# Mutating a minibinder against an Oscillospiraceae protein

The target is the large polyvalent protein associated domain-containing protein from Oscillospiraceae.

Target sequence: MILTINEDAYRFKTLSEFKSSMSRGGDVEFKWKGTDYTLSSIWPNEKMKFSIGPCTRVEKDCTVYDTVDELLEYKVGGDRLRDIITQAEIIDRTL

Starting binder: MSRVEAAVYKIEKAVLRLKWQLREFIKSGGESLEFRDLIIEGLVEIKGMVAAVLNDPEATEADRRRARELLEQALEVEREFLRYL

This is the structural model for those sequences.
């Protein structure tokens, strides 16, 4: 309850909501098990792709995926993104 | 990366998204209300973020210059967008 106001405003309530947001070119910053992650839509060669990694985007292993379905298999501290994104603390995101 | 540098990076990403949204709007023949609304909201967002950088006392001259460059790119998108309304 203490963090509910901010988390409710940004929280992805369903996986479908997350997929829709990403398909519109969304960006997400989220926290999971004490680590902050950045997830960005990017447009190499004018085709939308998805980059995800710990919040130090230049210094850490960022992984790029061609589709949201592939992105959803990304391991966040050993957990698949698809399994945790609706529970994760969303620090900020494109609405 | 500093707080202000991160803010400028967010502007950069928003401009790239705006350019992509314009391309999708044009592909729809100017008929997509969804992309029209996203472009309008994206322009408002970018202008606000640029203003925040320019008013930030910790922003370097390089930060301010980059933010202004990004605003000019967004305004170019706006001008092209208006030709389709």
């Amino acid at each position: 309850m203490i963090l509910t106001i901010n988390e409710d405003a940004y929280r992805f309530k369903t996986l479908s909501e997350f997929k829709s947001s990403m398909s519109r070119g969304g960006d997400v910053e989220f926290k999971w098990k004490g680590t902050d992650y950045t997830l960005s839509s990017i447009w190499p060669n004018e085709k939308m792709k998805f980059s995800i990694g710990p919040c130090t985007r230049v210094e850490k292993d960022c992984t790029v995926y061609d589709t949201v379905d592939e992105l959803l298999e990304y391991k966040v501290g050993g957990d698949r993104l698809r399994d945790i994104i609706t529970q994760a603390e969303i620090i900020d995101r494109t609405l | 990366m500093s707080r202000v540098e991160a803010a400028v990076y967010k502007i950069e990403k928003a401009v790239l998204r705006l350019k992509w949204q314009l391309r999708e709007f044009i592909k729809s023949g100017g008929e997509s209300l969804e992309f029209r609304d996203l472009i309008i909201e994206g322009l408002v967002e970018i202008k606000g973020m640029v203003a925040a950088v320019l008013n930030d006392p910790e922003a370097t001259e390089a930060d301010r210059r980059r933010a202004r460059e990004l605003l000019e790119q967004a305004l170019e998108v706006e001008r092209e967008f208006l030709r389709y309304l």

All structures and binding effects described here are predicted by computation rather than measured.

## Y9->E and W20->D

What happens when two aromatic residues on the binder's first helix become acidic?

Prediction: The modelled interface deteriorates sharply, so the starting design remains the current lead. Binder Y9 has no steady contact, but W20 rests against target R24, W43 and M48. Losing that broad ring probably explains why the mutant cannot be placed reliably.

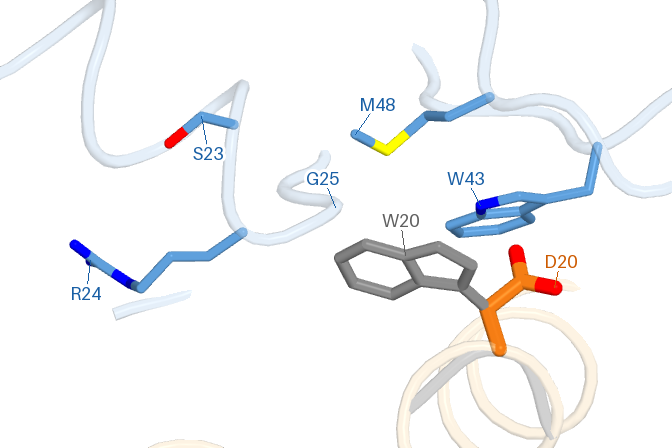
W20->D near target R24, W43 and M48, with the old side chain gray, the new orange and target residues blue. Throughout, dashed lines are the polar contacts of just the one model drawn; the discussion ignores those that don't recur across predictions.

## M1->Y and L16->Y

What do tyrosines do at these binder positions?

Prediction: The modelled interface is essentially unchanged, and neither is kept. Y16 lies against target W43 as leucine does, while Y1 gains a contact with target R57 without evident benefit.

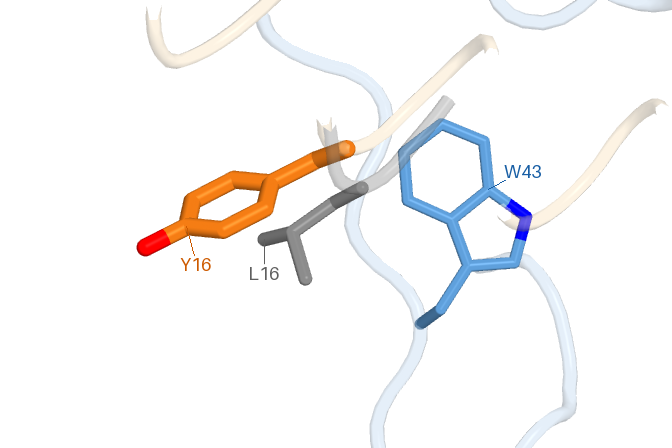
L16->Y beside target W43.

## M1->Q, K10->R and L38->M

How does this triple mutant fare?

Prediction: The modelled interface deteriorates, and the current lead stays. Binder K10 normally forms a salt bridge with target D92, and L38 touches target R24. The mutant's placement is uncertain, leaving the cause unclear.

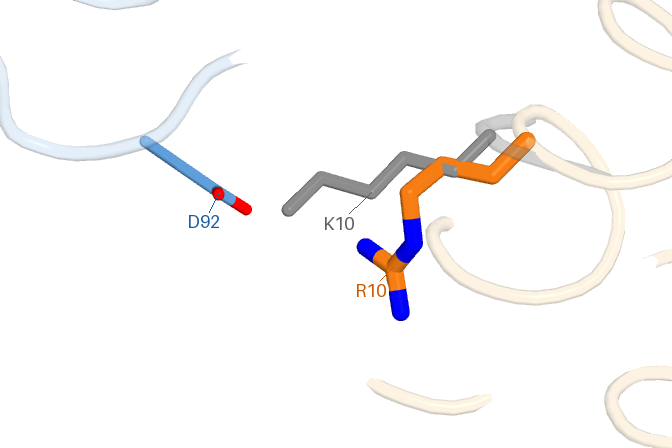
K10->R beside target D92.

## Q21->H and Y84->Q

What follows from changing the first and third helices together?

Prediction: The modelled interface improves greatly, making this the current lead. Binder Q21 only grazes target R24, whereas H21 hydrogen-bonds to its backbone. Position 84 has no steady contact either way, so histidine's polar ring is the likelier contributor, though neither mutation is tested alone.

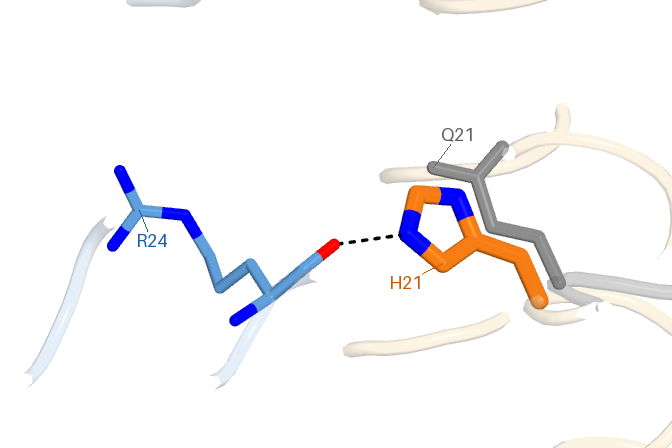
Q21->H beside target R24.

## L16->K and W20->I

What if lysine and isoleucine face target W43?

Prediction: The modelled interface deteriorates badly, with no dependable placement, and both are dropped. Binder L16 and W20 each touch that tryptophan. Isoleucine probably covers less of it, while lysine adds a charge alongside.

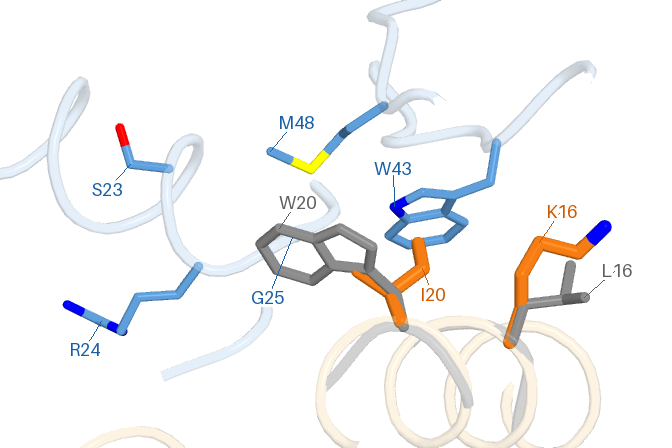
W20->I and L16->K near target R24, W43 and M48.

## Y9->H and L16->S

How do two smaller, polar side chains fare?

Prediction: The modelled interface improves, and both join the current lead. Binder S16 still touches target W43, and position 9 still lacks a steady partner, so the contacts do not explain the gain.

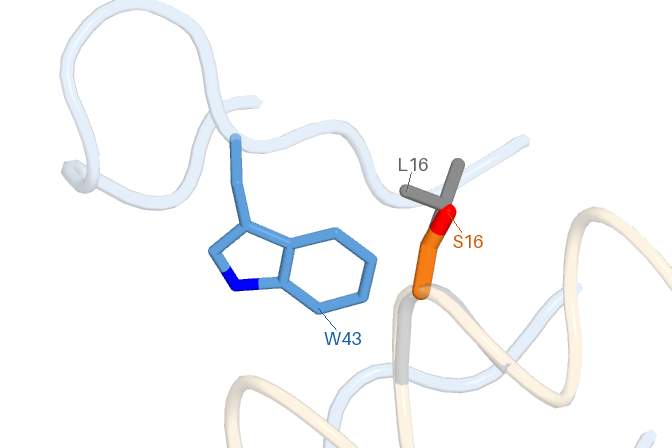
L16->S beside target W43.

## S16->A and R17->V

What if these binder neighbours become nonpolar?

Prediction: The modelled interface deteriorates severely, and the mutant, lacking a reliable placement, is discarded. Binder R17 forms a salt bridge with target D27, hydrogen-bonds to target T94 and the G25 backbone, and lies against target W43. Valine's side chain cannot supply those polar bonds, a likely cause.

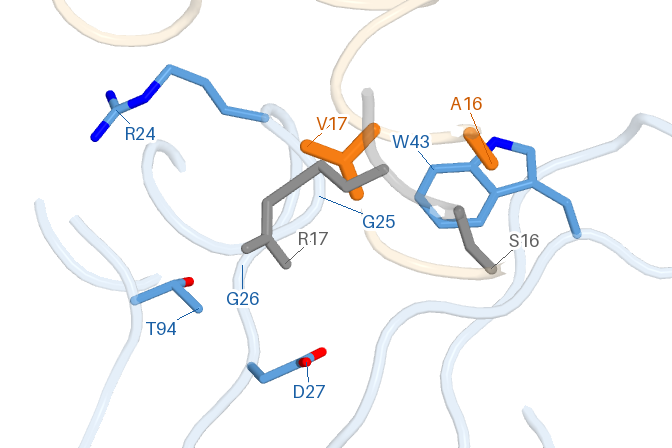
R17->V and S16->A near target G25, D27, W43 and T94.

## K10->R and W20->L

What comes of pairing arginine at 10 with leucine at 20?

Prediction: The modelled interface deteriorates greatly, and neither is retained. L20 touches target R24 and M48 but misses W43, and R10 loses the bridge to target D92. New salt bridges, from binder K13 to target D27 and binder E34 to target R24, apparently cannot compensate.

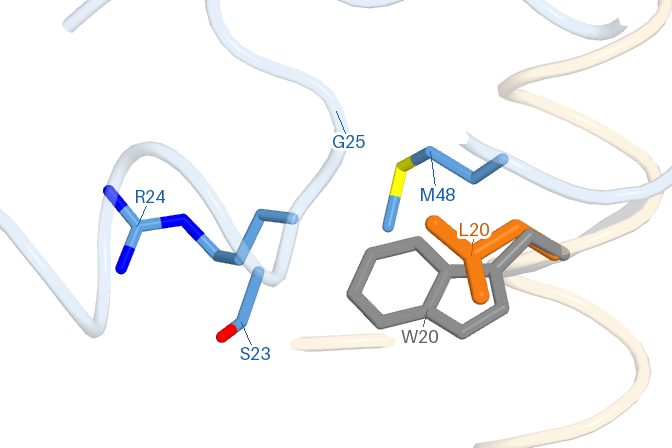
W20->L near target R24 and M48.

## H9->Y, K13->R and I40->L

What does restoring tyrosine do alongside two conservative mutations?

Prediction: The modelled interface improves, and all three enter the current lead. Y9 now meets target R57. Where K13 touches target D27 and hydrogen-bonds to target S40, R13 forms a salt bridge with D27 and bonds to the target's S41 backbone. Arginine's broad charged tip may suit this double role, although the credit cannot be separated. Binder position 40 makes no steady contact.

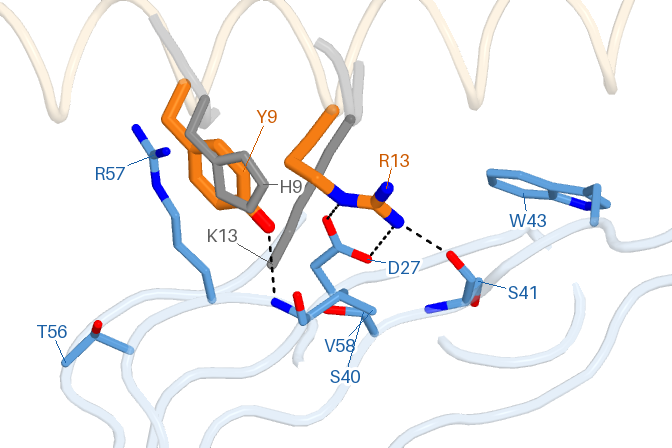
K13->R and H9->Y near target D27, S40, S41 and R57.

## S16->Y and W20->D

What if position 16 gains a ring while position 20 loses one?

Prediction: The modelled interface deteriorates markedly, so the current lead stands. Y16 touches target W43, and D20 even hydrogen-bonds to it, but W20's contacts with target R24, G25 and M48 vanish. One polar bond seems a poor substitute for broad coverage.

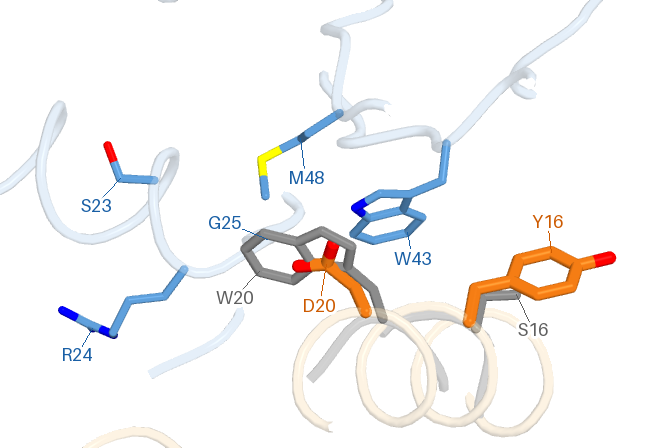
W20->D and S16->Y near target R24, G25, W43 and M48.

## R17->I and L38->W

How do these hydrophobic replacements perform?

Prediction: The modelled interface deteriorates steeply, and both are rejected. I17 still touches target G25 and W43, and W38 keeps leucine's contact with target R24. Arginine's salt bridge and hydrogen bonds are gone, however, suggesting that packing alone is insufficient. Binder R23 also leaves target E46.

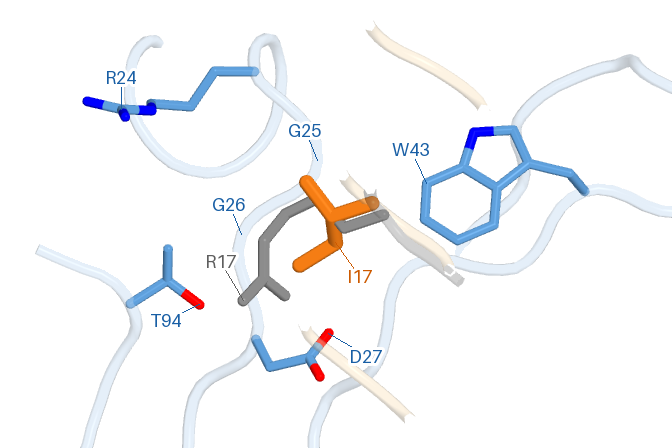
R17->I near target G25, D27, W43 and T94.

## E5->P and W20->F

What do proline and phenylalanine do in the first helix?

Prediction: The modelled interface holds about level, and the current lead stays. F20 preserves tryptophan's contacts with target R24, G25, W43 and M48, suggesting that a flat aromatic face is what matters. Position 5 has no steady partner, and binder M1 and Y9 lose target R57 with little net effect.

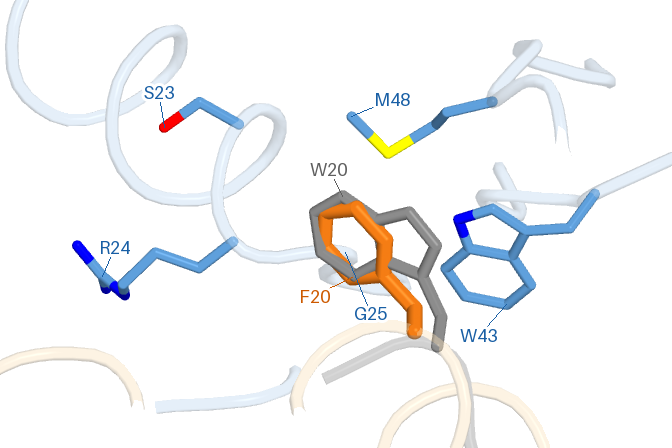
W20->F near target R24, G25, W43 and M48.

## Y9->D, E34->Y and L38->P

How does the binder respond to these changes across two helices?

Prediction: Its modelled interface deteriorates heavily, and none is kept. Y34 meets target R24 more fully than glutamate does, but P38 loses that residue and may distort the second helix. Binder positions 1 and 9 lose target R57, and R13 loses its bond to target S41.

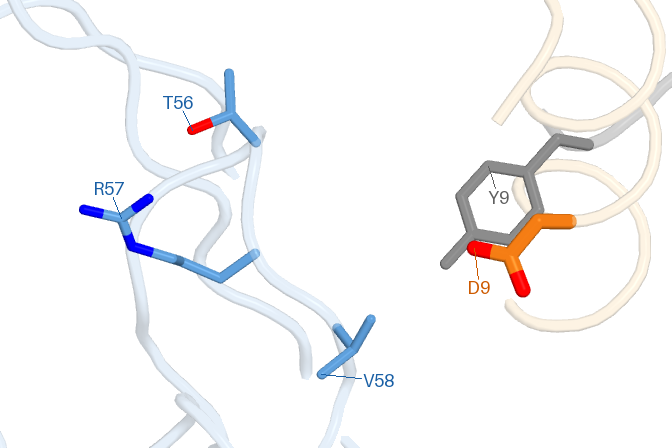
Y9->D near target T56, R57 and V58.

## M1->Q, R17->W and R23->K

What happens when a methionine and two arginines are replaced?

Prediction: The modelled interface deteriorates drastically, with no trustworthy placement, and the mutant is dropped. In the current lead, M1 touches target R57 and R23 touches target E46. The stronger suspect is W17, which cannot pair with the charge of target D27.

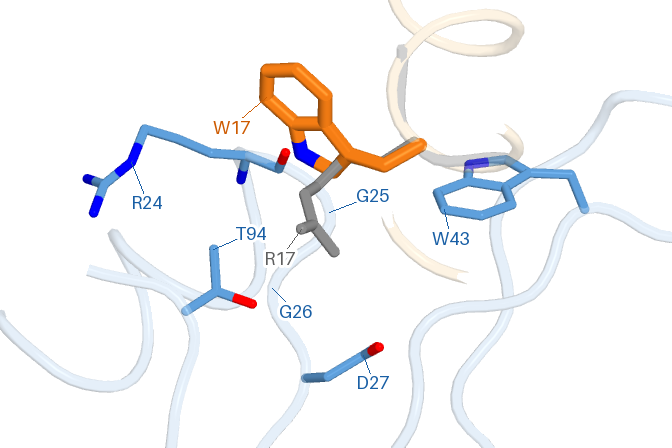
R17->W near target G25, D27, W43 and T94.

## E5->D and R17->Y

What about tyrosine at 17, with a shorter acid at 5?

Prediction: The modelled interface deteriorates sharply, and neither carries forward. The mutant's placement is unresolved. Since binder E5 has no steady contact, the likely problem is that tyrosine's hydroxyl cannot replace arginine's charge and multiple hydrogen bonds.

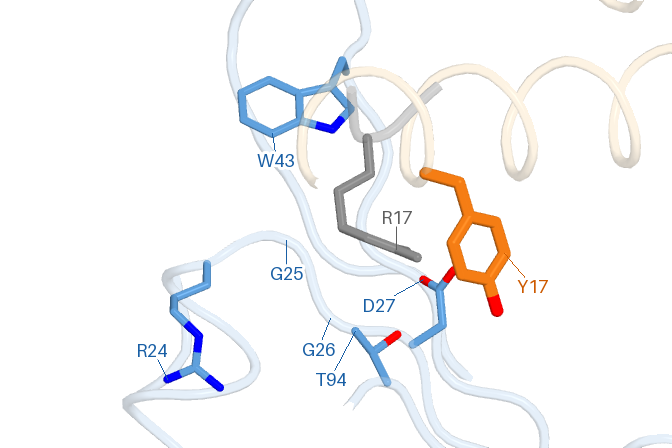
R17->Y near target G25, D27 and T94.

## Y9->W and R13->D

What results from a larger ring and a charge reversal?

Prediction: The modelled interface deteriorates greatly, leaving the current lead in place. No reliable arrangement emerges. Binder D13 would plausibly repel target D27, arginine's partner, though extra bulk near target R57 could also contribute.

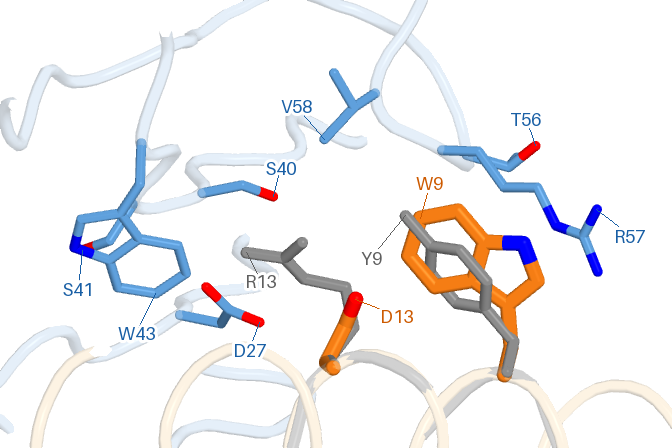
R13->D and Y9->W near target D27, S41 and R57.

## M1->F and E5->V

How does a more hydrophobic N-terminus fare?

Prediction: The modelled interface deteriorates, and both are discarded. Neither new residue holds a target contact, and binder positions 1 and 9 lose target R57. The E5->P, W20->F mutant tolerates that same loss, so the contacts offer an incomplete explanation.

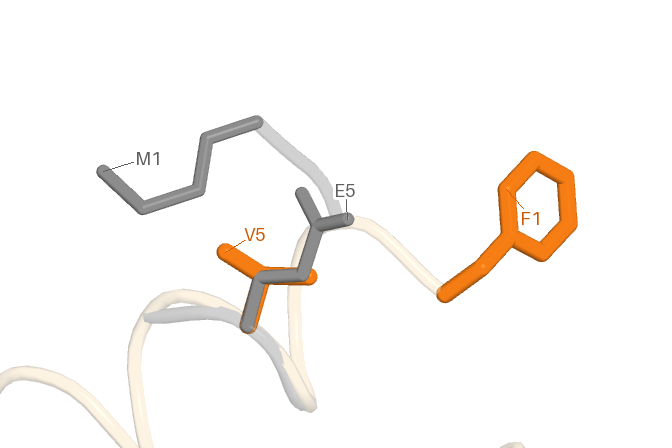
M1->F and E5->V, with no target residue close enough to draw.

## H21->D and L38->Y

What if two binder residues touching target R24 change together?

Prediction: The modelled interface deteriorates severely, and the mutant, whose placement is uncertain, is set aside. Aspartate could attract that arginine, but H21 bonds to its backbone, a role the acid may not fill. Tyrosine might also crowd leucine's site.

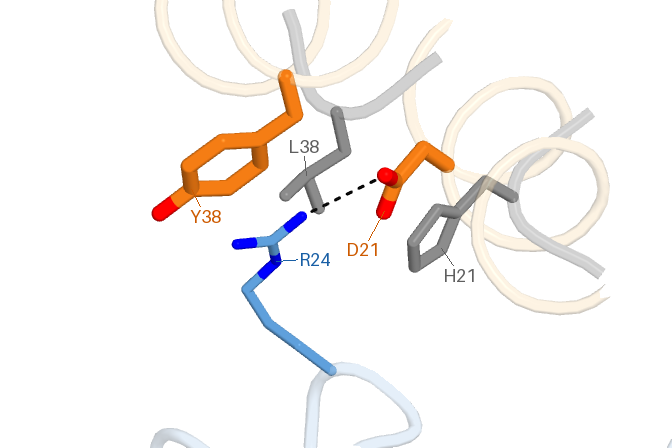
L38->Y and H21->D beside target R24.

## K10->N, R17->H and L38->Y

What happens when Y38 accompanies the replacement of two positive residues?

Prediction: The modelled interface deteriorates badly, with no credible placement, and the current lead stays. Asparagine and mostly neutral histidine probably forfeit the salt bridges to target D92 and D27, while tyrosine's share is unknown.

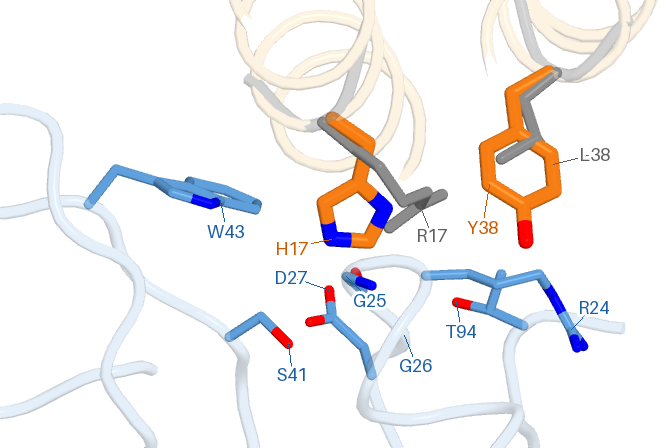
R17->H and L38->Y near target R24, D27, W43 and T94.

## What does this target want from a binder?

The best design carries K13->R, L16->S, Q21->H, I40->L and Y84->Q. Its interface is confidently modelled and greatly improved over the start.

Final binder: MSRVEAAVYKIERAVSRLKWHLREFIKSGGESLEFRDLILEGLVEIKGMVAAVLNDPEATEADRRRARELLEQALEVEREFLRQL

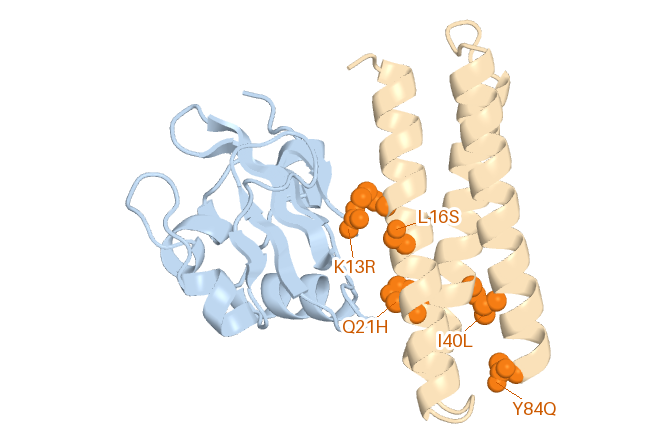
The final complex, with the target pale blue, the binder pale orange and side chains that differ from the start as orange spheres.

The predictions favor an interface carried by the binder's first helix. Position 20 needs an aromatic face, tryptophan or phenylalanine, across target R24, G25, W43 and M48. Position 17 appears to need arginine, which combines packing, hydrogen bonds and a salt bridge to target D27.

Around them, the predictions favor R13 beside target D27, K10 beside target D92, and H21 and L38 against target R24, although these preferences come from combined mutations. Position 16 is more permissive, accepting serine, leucine or tyrosine.

They argue against replacing R17, putting aliphatic or acidic residues at 20, placing acids at 13 or 21, and introducing proline or bulky rings at 38.